Researcher: The surface this binder covers is an arginine-rich stretch of helices, with a short leucine- and histidine-bearing loop, on small ribosomal subunit protein bS20. The binder is a helical miniprotein of 69 residues.

Target: MPAKKAGRQAVKRAQRNRSARTETRTIVGRANRSLAAGDADTARPAVMSAVRILDRAVRKGLLHKNNVARRKSRMMAKLVRLEQSIAEA

Starting design: MIEELAKQTKELAIKGAKAKTSDEKTTTIFEIDYLLGKLYDEQKKNPGSEKVAGMIDFLDDLQDILMNQ

In silico complex, binder last:
Amino acid sequence: MPAKKAGRQAVKRAQRNRSARTETRTIVGRANRSLAAGDADTARPAVMSAVRILDRAVRKGLLHKNNVARRKSRMMAKLVRLEQSIAEA
Amino acid sequence: MIEELAKQTKELAIKGAKAKTSDEKTTTIFEIDYLLGKLYDEQKKNPGSEKVAGMIDFLDDLQDILMNQ
């Protein structure tokens, strides 16, 4: 029965962190939408907010550090490419 | 074990496809993260496993889709 104790702790953490999880999805989704729309003025602040909430999610144990690192890197690369394309225009 | 991880990957693919509410999508997103953690550990044991790498790529894409909905 060792897995039963670990399962209950995971459920309790999930319940306490529901609003944090919802906010994380909302902030990351907004950043991704701003990048897809090509709106550089909106995208940078949205991406910075997403980076902060993703780092917080790692500290809270909500997301694995490797997942967050990969997601931040992809998001930042998209932002840099968008800003470069506008600067060259 | 790789076979059990593949079963869990398939189950999350089905759950993600059926997720309609924001709460269901958010729950699935974080369940995907938990499974990815197990896959990262398996990848350390089997760095050349194409099956493990494929599951990681699939789950990363699924998670991104759910985050963008």

How do the two meet?

Modeller: The binder's second helix lies against target Arg21, Arg25 and the loop from Leu62 to His64, while its third offers acidic side chains to target Arg70 and Arg71. All structures and binding outcomes here are computed predictions, not measurements. Each edit is made on the best design so far, the template.

Researcher: Which binds more strongly, Gly37Asn or the starting template?

Modeller: The template is predicted to. Gly37, in the binder's second helix, only grazes target His64. Asparagine rests against that histidine and hydrogen-bonds to it, so the contacts do not explain the loss.

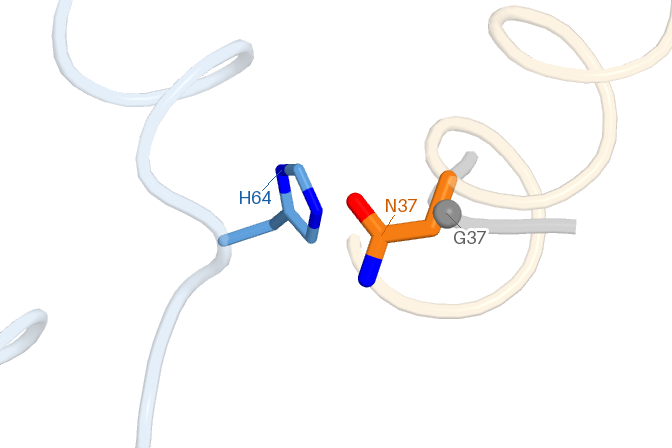
Gly37Asn beside target His64, with the old side chain gray, the new one orange and target residues blue. Only one of the repeated predictions is pictured each time, with dashes for its possible hydrogen bonds; the text goes by what most predictions agree on, which may be fewer bonds.

Researcher: How does Asp33Met affect binding?

Modeller: Predicted binding suffers greatly. Asp33, in the same helix, sits against target Leu63 and His64 and hydrogen-bonds to Asn67 and the His64 backbone. Methionine yields no reliable pose, plausibly because it cannot replace those polar anchors.

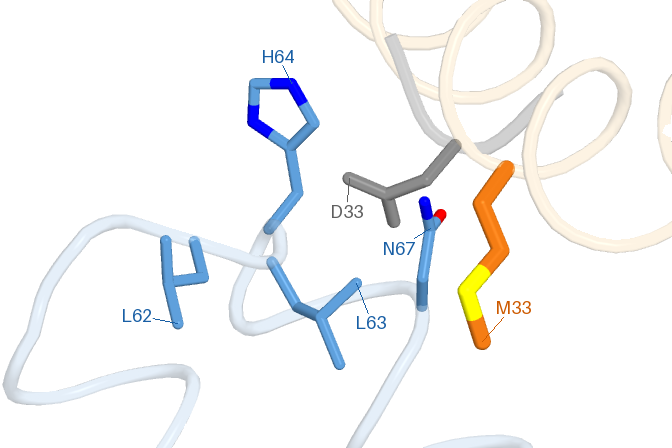
Asp33Met with target Leu62, Leu63, His64 and Asn67.

Researcher: What is expected of Asn46His?

Modeller: Binding is likely comparable, so the template stays. Neither side chain at this binder loop position keeps any lasting contact with the target.

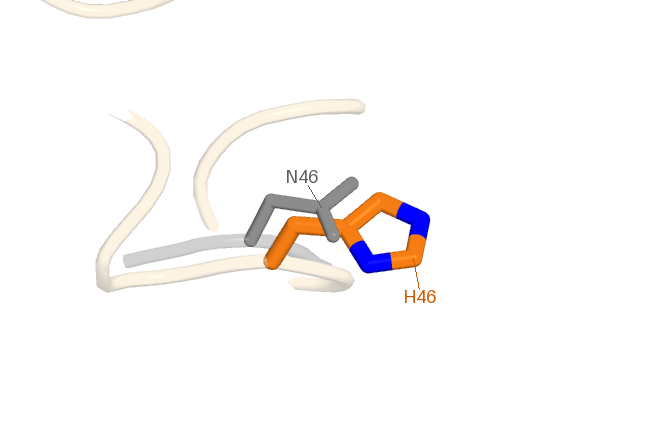
Asn46His, with no target residue near enough to draw.

Researcher: Is Ile29Val enhancing, neutral or detrimental?

Modeller: Enhancing, by prediction, and it becomes the template. Ile29 in the second helix leans on target Arg25, which the smaller valine hardly reaches. Binder Ser22 also loses its backbone hydrogen bond to that arginine, so the contacts leave the gain unexplained.

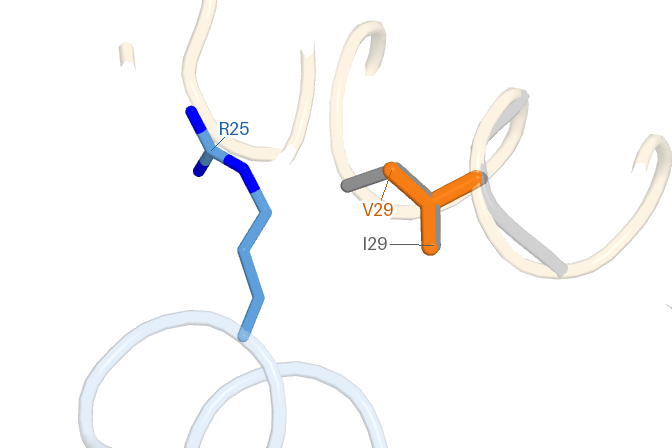
Ile29Val beside target Arg25.

Researcher: How does Gly37Asn rank against this new template?

Modeller: The template is predicted to bind far more strongly. Asparagine again turns a glancing contact with target His64 into packing and a hydrogen bond, but binder Asp60 loses its salt bridge and backbone hydrogen bond to target Arg71. Those losses may outweigh the local gain.

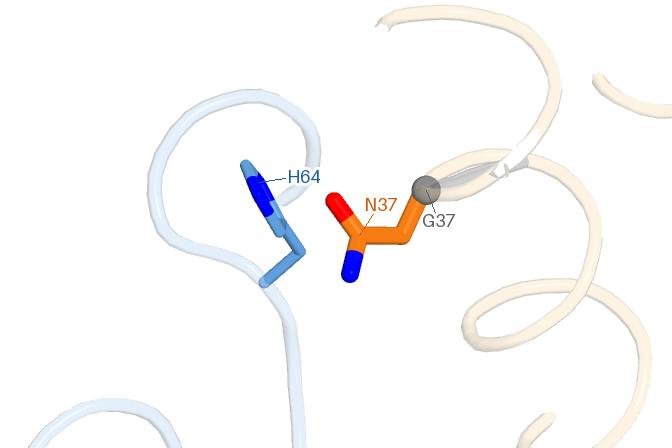
Gly37Asn near target His64, with the old binder laid onto the new pose.

Researcher: What does Asp64Glu do to binding?

Modeller: Modelled binding improves, and the edit is carried forward. Asp64, in the third helix, pairs with target Arg71; glutamate, one methylene longer, also reaches Lys78. Binder Asp61 gains a salt bridge to target Arg74. This wider charge network probably outweighs the contacts that binder Gln63 and Met67 lose with Arg71.

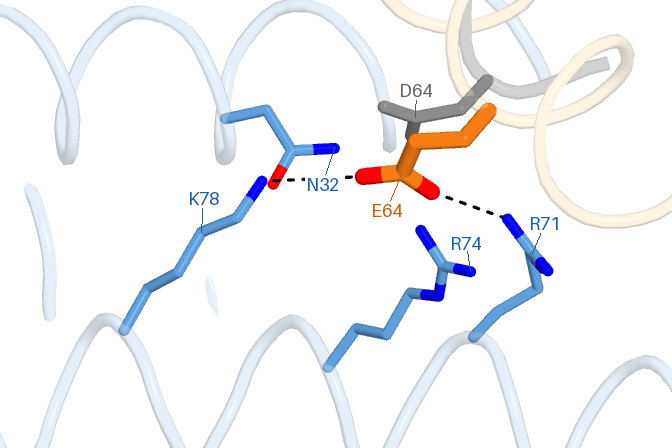
Asp64Glu with target Asn32, Arg71, Arg74 and Lys78.

Researcher: What is the outlook for Ser22Tyr?

Modeller: Binding is expected to weaken. Ser22, in the second helix, hydrogen-bonds to target Arg25 through its side chain. Tyrosine bonds to it through the backbone instead, lies against target Thr22 and Arg25, and hydrogen-bonds to target Thr26. The added contacts may not repay the loss of serine's bond.

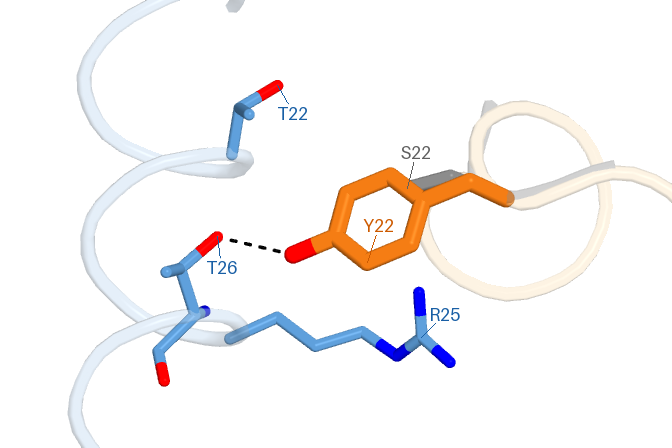
Ser22Tyr with target Thr22, Arg25 and Thr26.

Researcher: How would you classify Leu66Asp?

Modeller: As strongly detrimental to predicted affinity. Both residues at this third-helix position make a backbone hydrogen bond to target Arg25, so the contacts offer no reason. Leucine might support the binder's own packing, which a charged side chain would disturb.

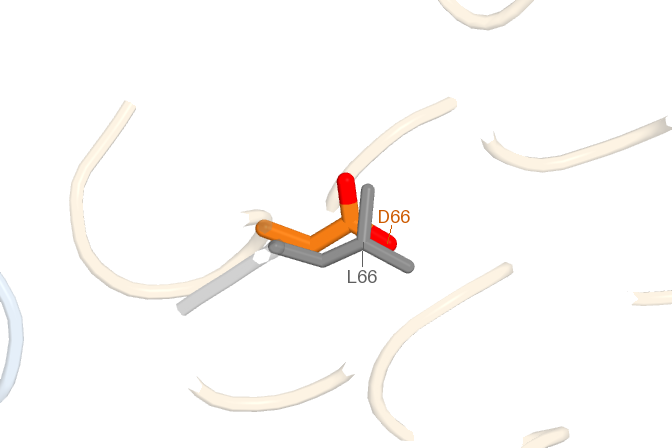
Leu66Asp, with no target residue close enough to show.

Researcher: Which is stronger, Phe30Tyr or the template?

Modeller: The template, by prediction. Phe30, in the second helix, nestles among target Arg21, Thr24, Leu62 and Leu63. Tyrosine adds a hydrogen bond to the Arg21 backbone but loses Thr24, suggesting that this largely nonpolar patch fits the plain ring better.

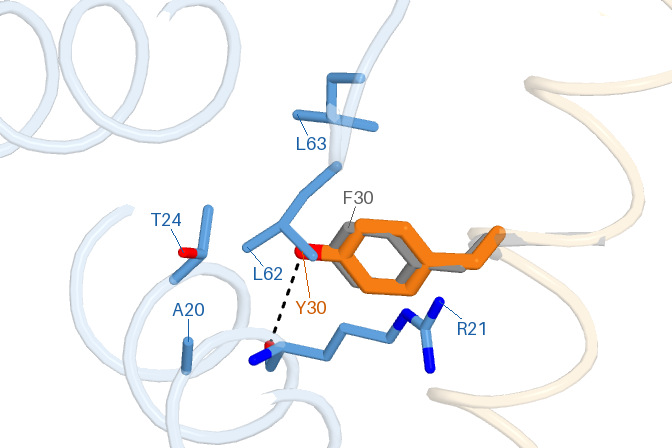
Phe30Tyr among target Ala20, Arg21, Thr24, Leu62 and Leu63.

Researcher: What is the effect of Asp60Glu?

Modeller: Computed binding suffers badly. In this template, Asp60 of the third helix forms salt bridges with target Arg70, Arg71 and Arg74. Glutamate holds only Arg70, and binder Asp61 loses its bridge to Arg74 too. The charge is unchanged, so the extra length probably misplaces the carboxylate.

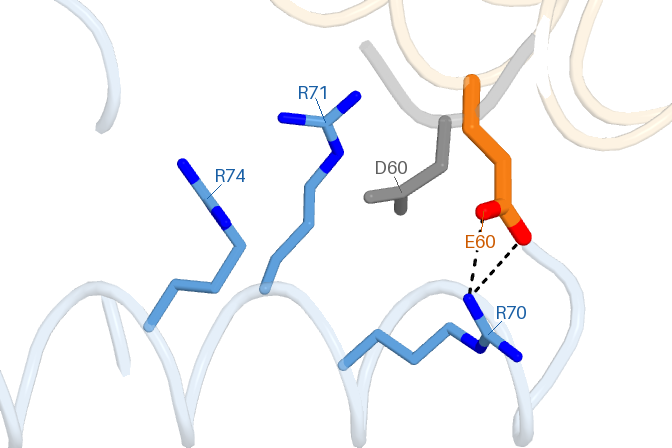
Asp60Glu with target Arg70, Arg71 and Arg74.

Researcher: What should we expect from Tyr40Gly?

Modeller: Binding is predicted to improve, making this the template. Tyr40, in the second helix, rests on target His64 and Asn66, whereas glycine makes no stable contact. Binder Asp33 gains hydrogen bonds to target His64 and Asn67, and binder Leu36 settles against Asn67, although Asp60 loses its bridges to target Arg71 and Arg74. Removing the ring may let the helix seat better.

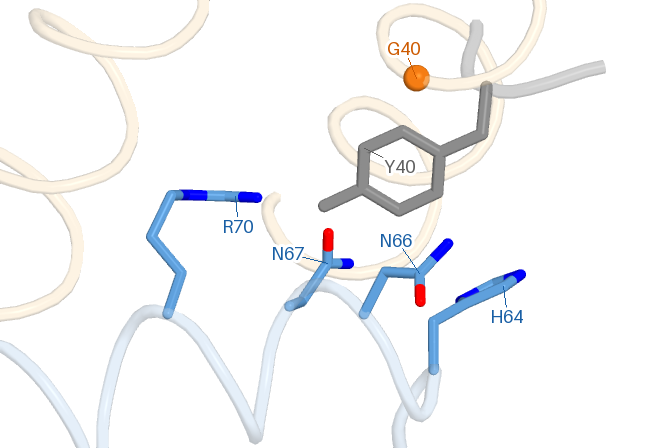
Tyr40Gly with target His64, Asn66, Asn67 and Arg70.

Researcher: Does Thr26Trp help, harm or change nothing?

Modeller: It harms predicted binding severely. The binder's Thr26, in the second helix, touches target Arg21; tryptophan lies on Arg25 instead, and the pose shifts. Binder Phe30 loses target Thr24, Glu64 its bridge to Arg71, and Leu66 its backbone bond to Arg25. The bulky ring seems to pry the interface out of register.

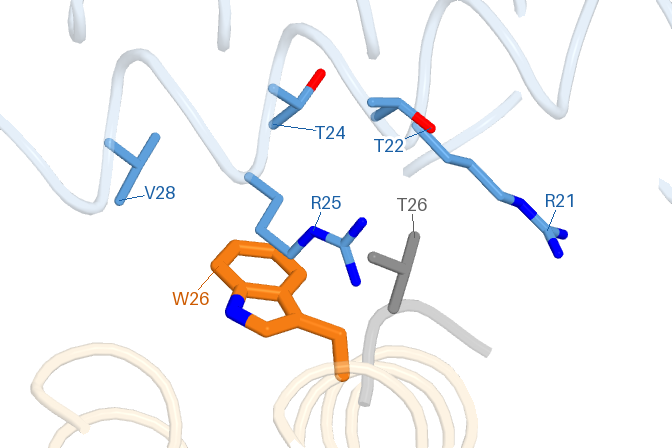
Thr26Trp with target Arg21, Thr22, Thr24, Arg25 and Val28.

Researcher: How does Leu36Tyr compare with the template?

Modeller: The template is modelled as far stronger. Leu36, in the second helix, contacts target Asn67. Tyrosine keeps that contact, reaches target Arg70 and hydrogen-bonds to Arg71, but binder Asp33 loses its backbone bond to Asn67. Crowding is possible, though the contacts hardly explain so large a drop.

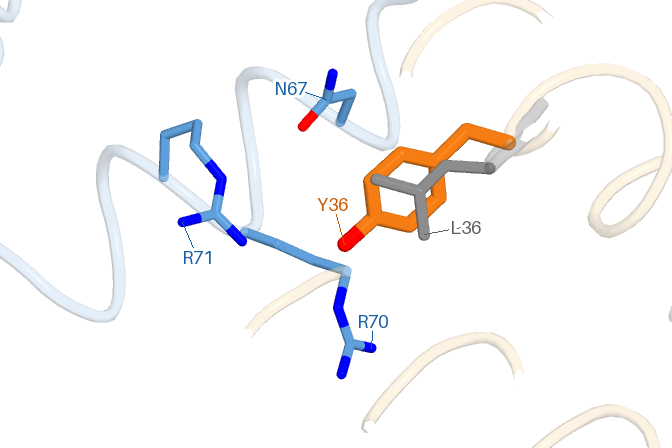
Leu36Tyr with target Asn67, Arg70 and Arg71.

Researcher: How would you characterise Asp33Glu?

Modeller: As very unfavourable in the prediction. Glutamate still bonds to target Asn67 and the His64 backbone, but loses aspartate's bond to the His64 side chain and its own backbone bond to Asn67. Binder Leu36 also leaves Asn67. The site appears to need the right length as well as the right charge.

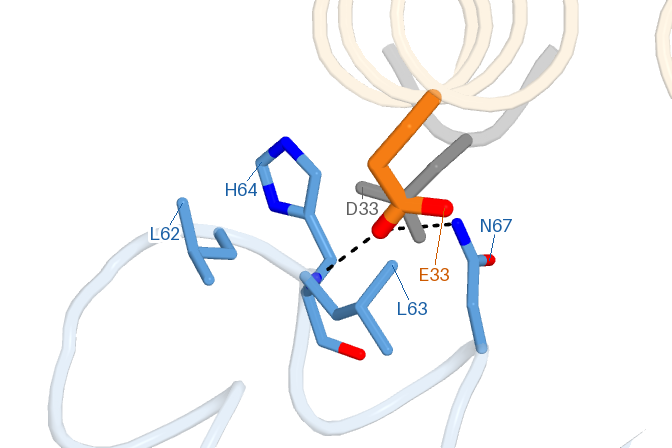
Asp33Glu with target Leu62, Leu63, His64 and Asn67.

Researcher: What is expected of Gly37Asn on the present template?

Modeller: Binding is likely comparable, and glycine stays. Glycine brushes target His64 and Asn67, while asparagine again packs and bonds with His64. This time binder Asp60 gains a bridge to target Arg71, and binder Met67 also touches that arginine. The edit's cost seems to depend on the surrounding design.

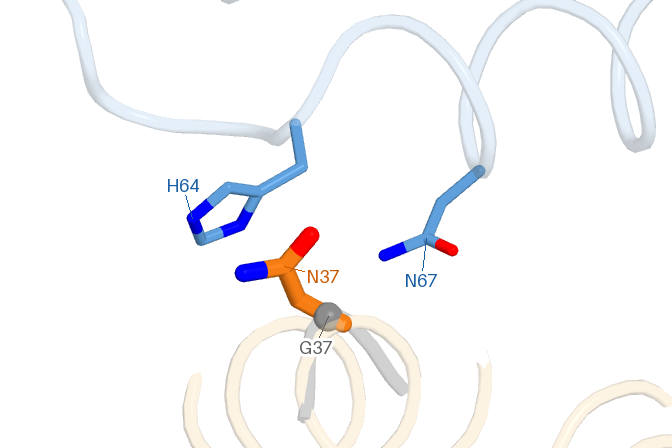
Gly37Asn with target His64 and Asn67.

Researcher: Is Asp33Thr enhancing, neutral or detrimental?

Modeller: Severely detrimental, by prediction, with no dependable pose. Threonine is polar but short, branched and uncharged, and presumably cannot reproduce aspartate's hydrogen bonds to target His64 and Asn67. A need for that exact geometry would also fit methionine and glutamate.

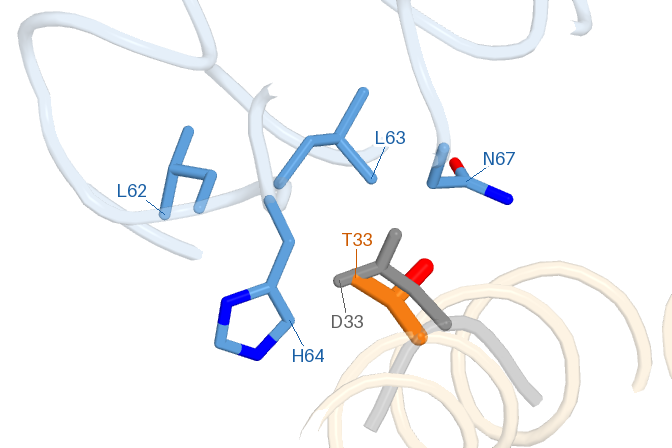
Asp33Thr with target Leu62, Leu63, His64 and Asn67.

Researcher: Which binds more strongly, Phe30Trp or the template?

Modeller: The template is expected to. Tryptophan keeps phenylalanine's contacts with target Arg21, Thr24 and Leu63, but trades packing against Leu62 for a hydrogen bond to its backbone. As with tyrosine, a new polar bond seems a poor exchange for a snug fit.

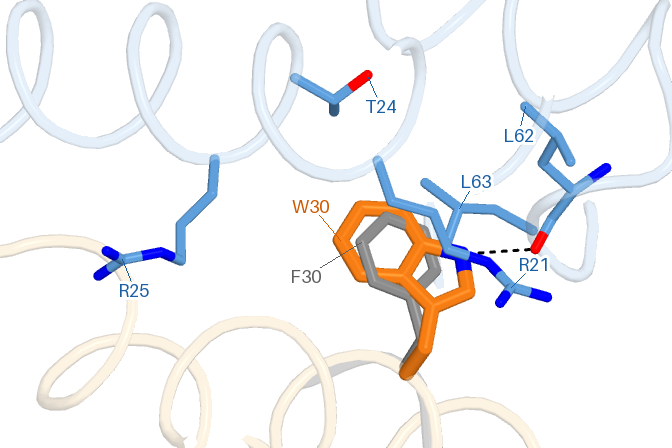
Phe30Trp among target Arg21, Thr24, Arg25, Leu62 and Leu63.

Researcher: How does Tyr34Ser affect binding?

Modeller: Predicted binding is essentially unaltered, and the template stays. Both side chains at this second-helix position only skim target His64, so the ring probably contributes little.

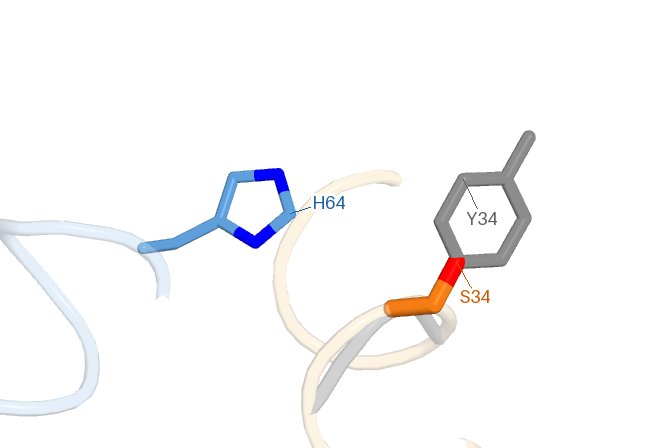
Tyr34Ser beside target His64.

Researcher: Which design ranks best overall?

Modeller: Ile29Val/Asp64Glu/Tyr40Gly, which is predicted to bind far better than the start and has a confidently modelled interface.

Its sequence: MIEELAKQTKELAIKGAKAKTSDEKTTTVFEIDYLLGKLGDEQKKNPGSEKVAGMIDFLDDLQEILMNQ

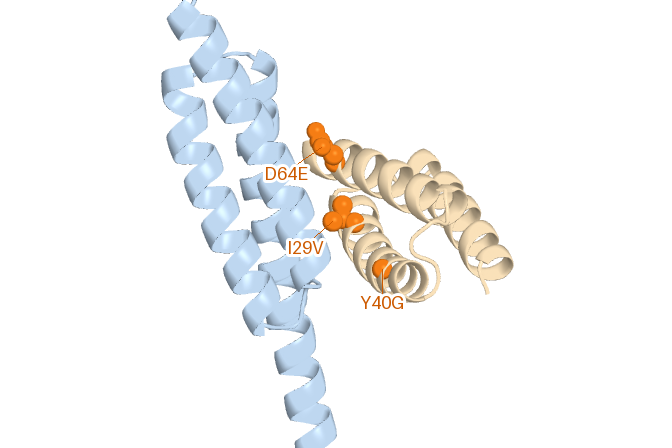
The whole final complex, with the target pale blue, the binder pale orange and the positions of Ile29Val/Asp64Glu/Tyr40Gly as orange spheres.

Researcher: What does this target want from a binder?

Modeller: On the binder's second helix, the predictions favour aspartate at 33 to hydrogen-bond with target His64 and Asn67, and phenylalanine at 30 to fill the patch by target Leu62 and Leu63. Around them they prefer modest side chains: Ser22, Thr26 and Val29 near target Arg21 and Arg25, Leu36 against target Asn67, and glycine at 40.

On the third helix, they favour keeping Leu66 and presenting acids to target Arg70, Arg71, Arg74 and Lys78. Length matters by position: aspartate suits 60 and glutamate suits 64, with Asp61 adding a further salt bridge.

Binder positions 34 and 46 tolerate the edits tried, while asparagine at 37 is neutral at best. The predictions argue against replacing Asp33, enlarging Phe30, or putting bulky aromatics at 22, 26 or 36, even where these add contacts.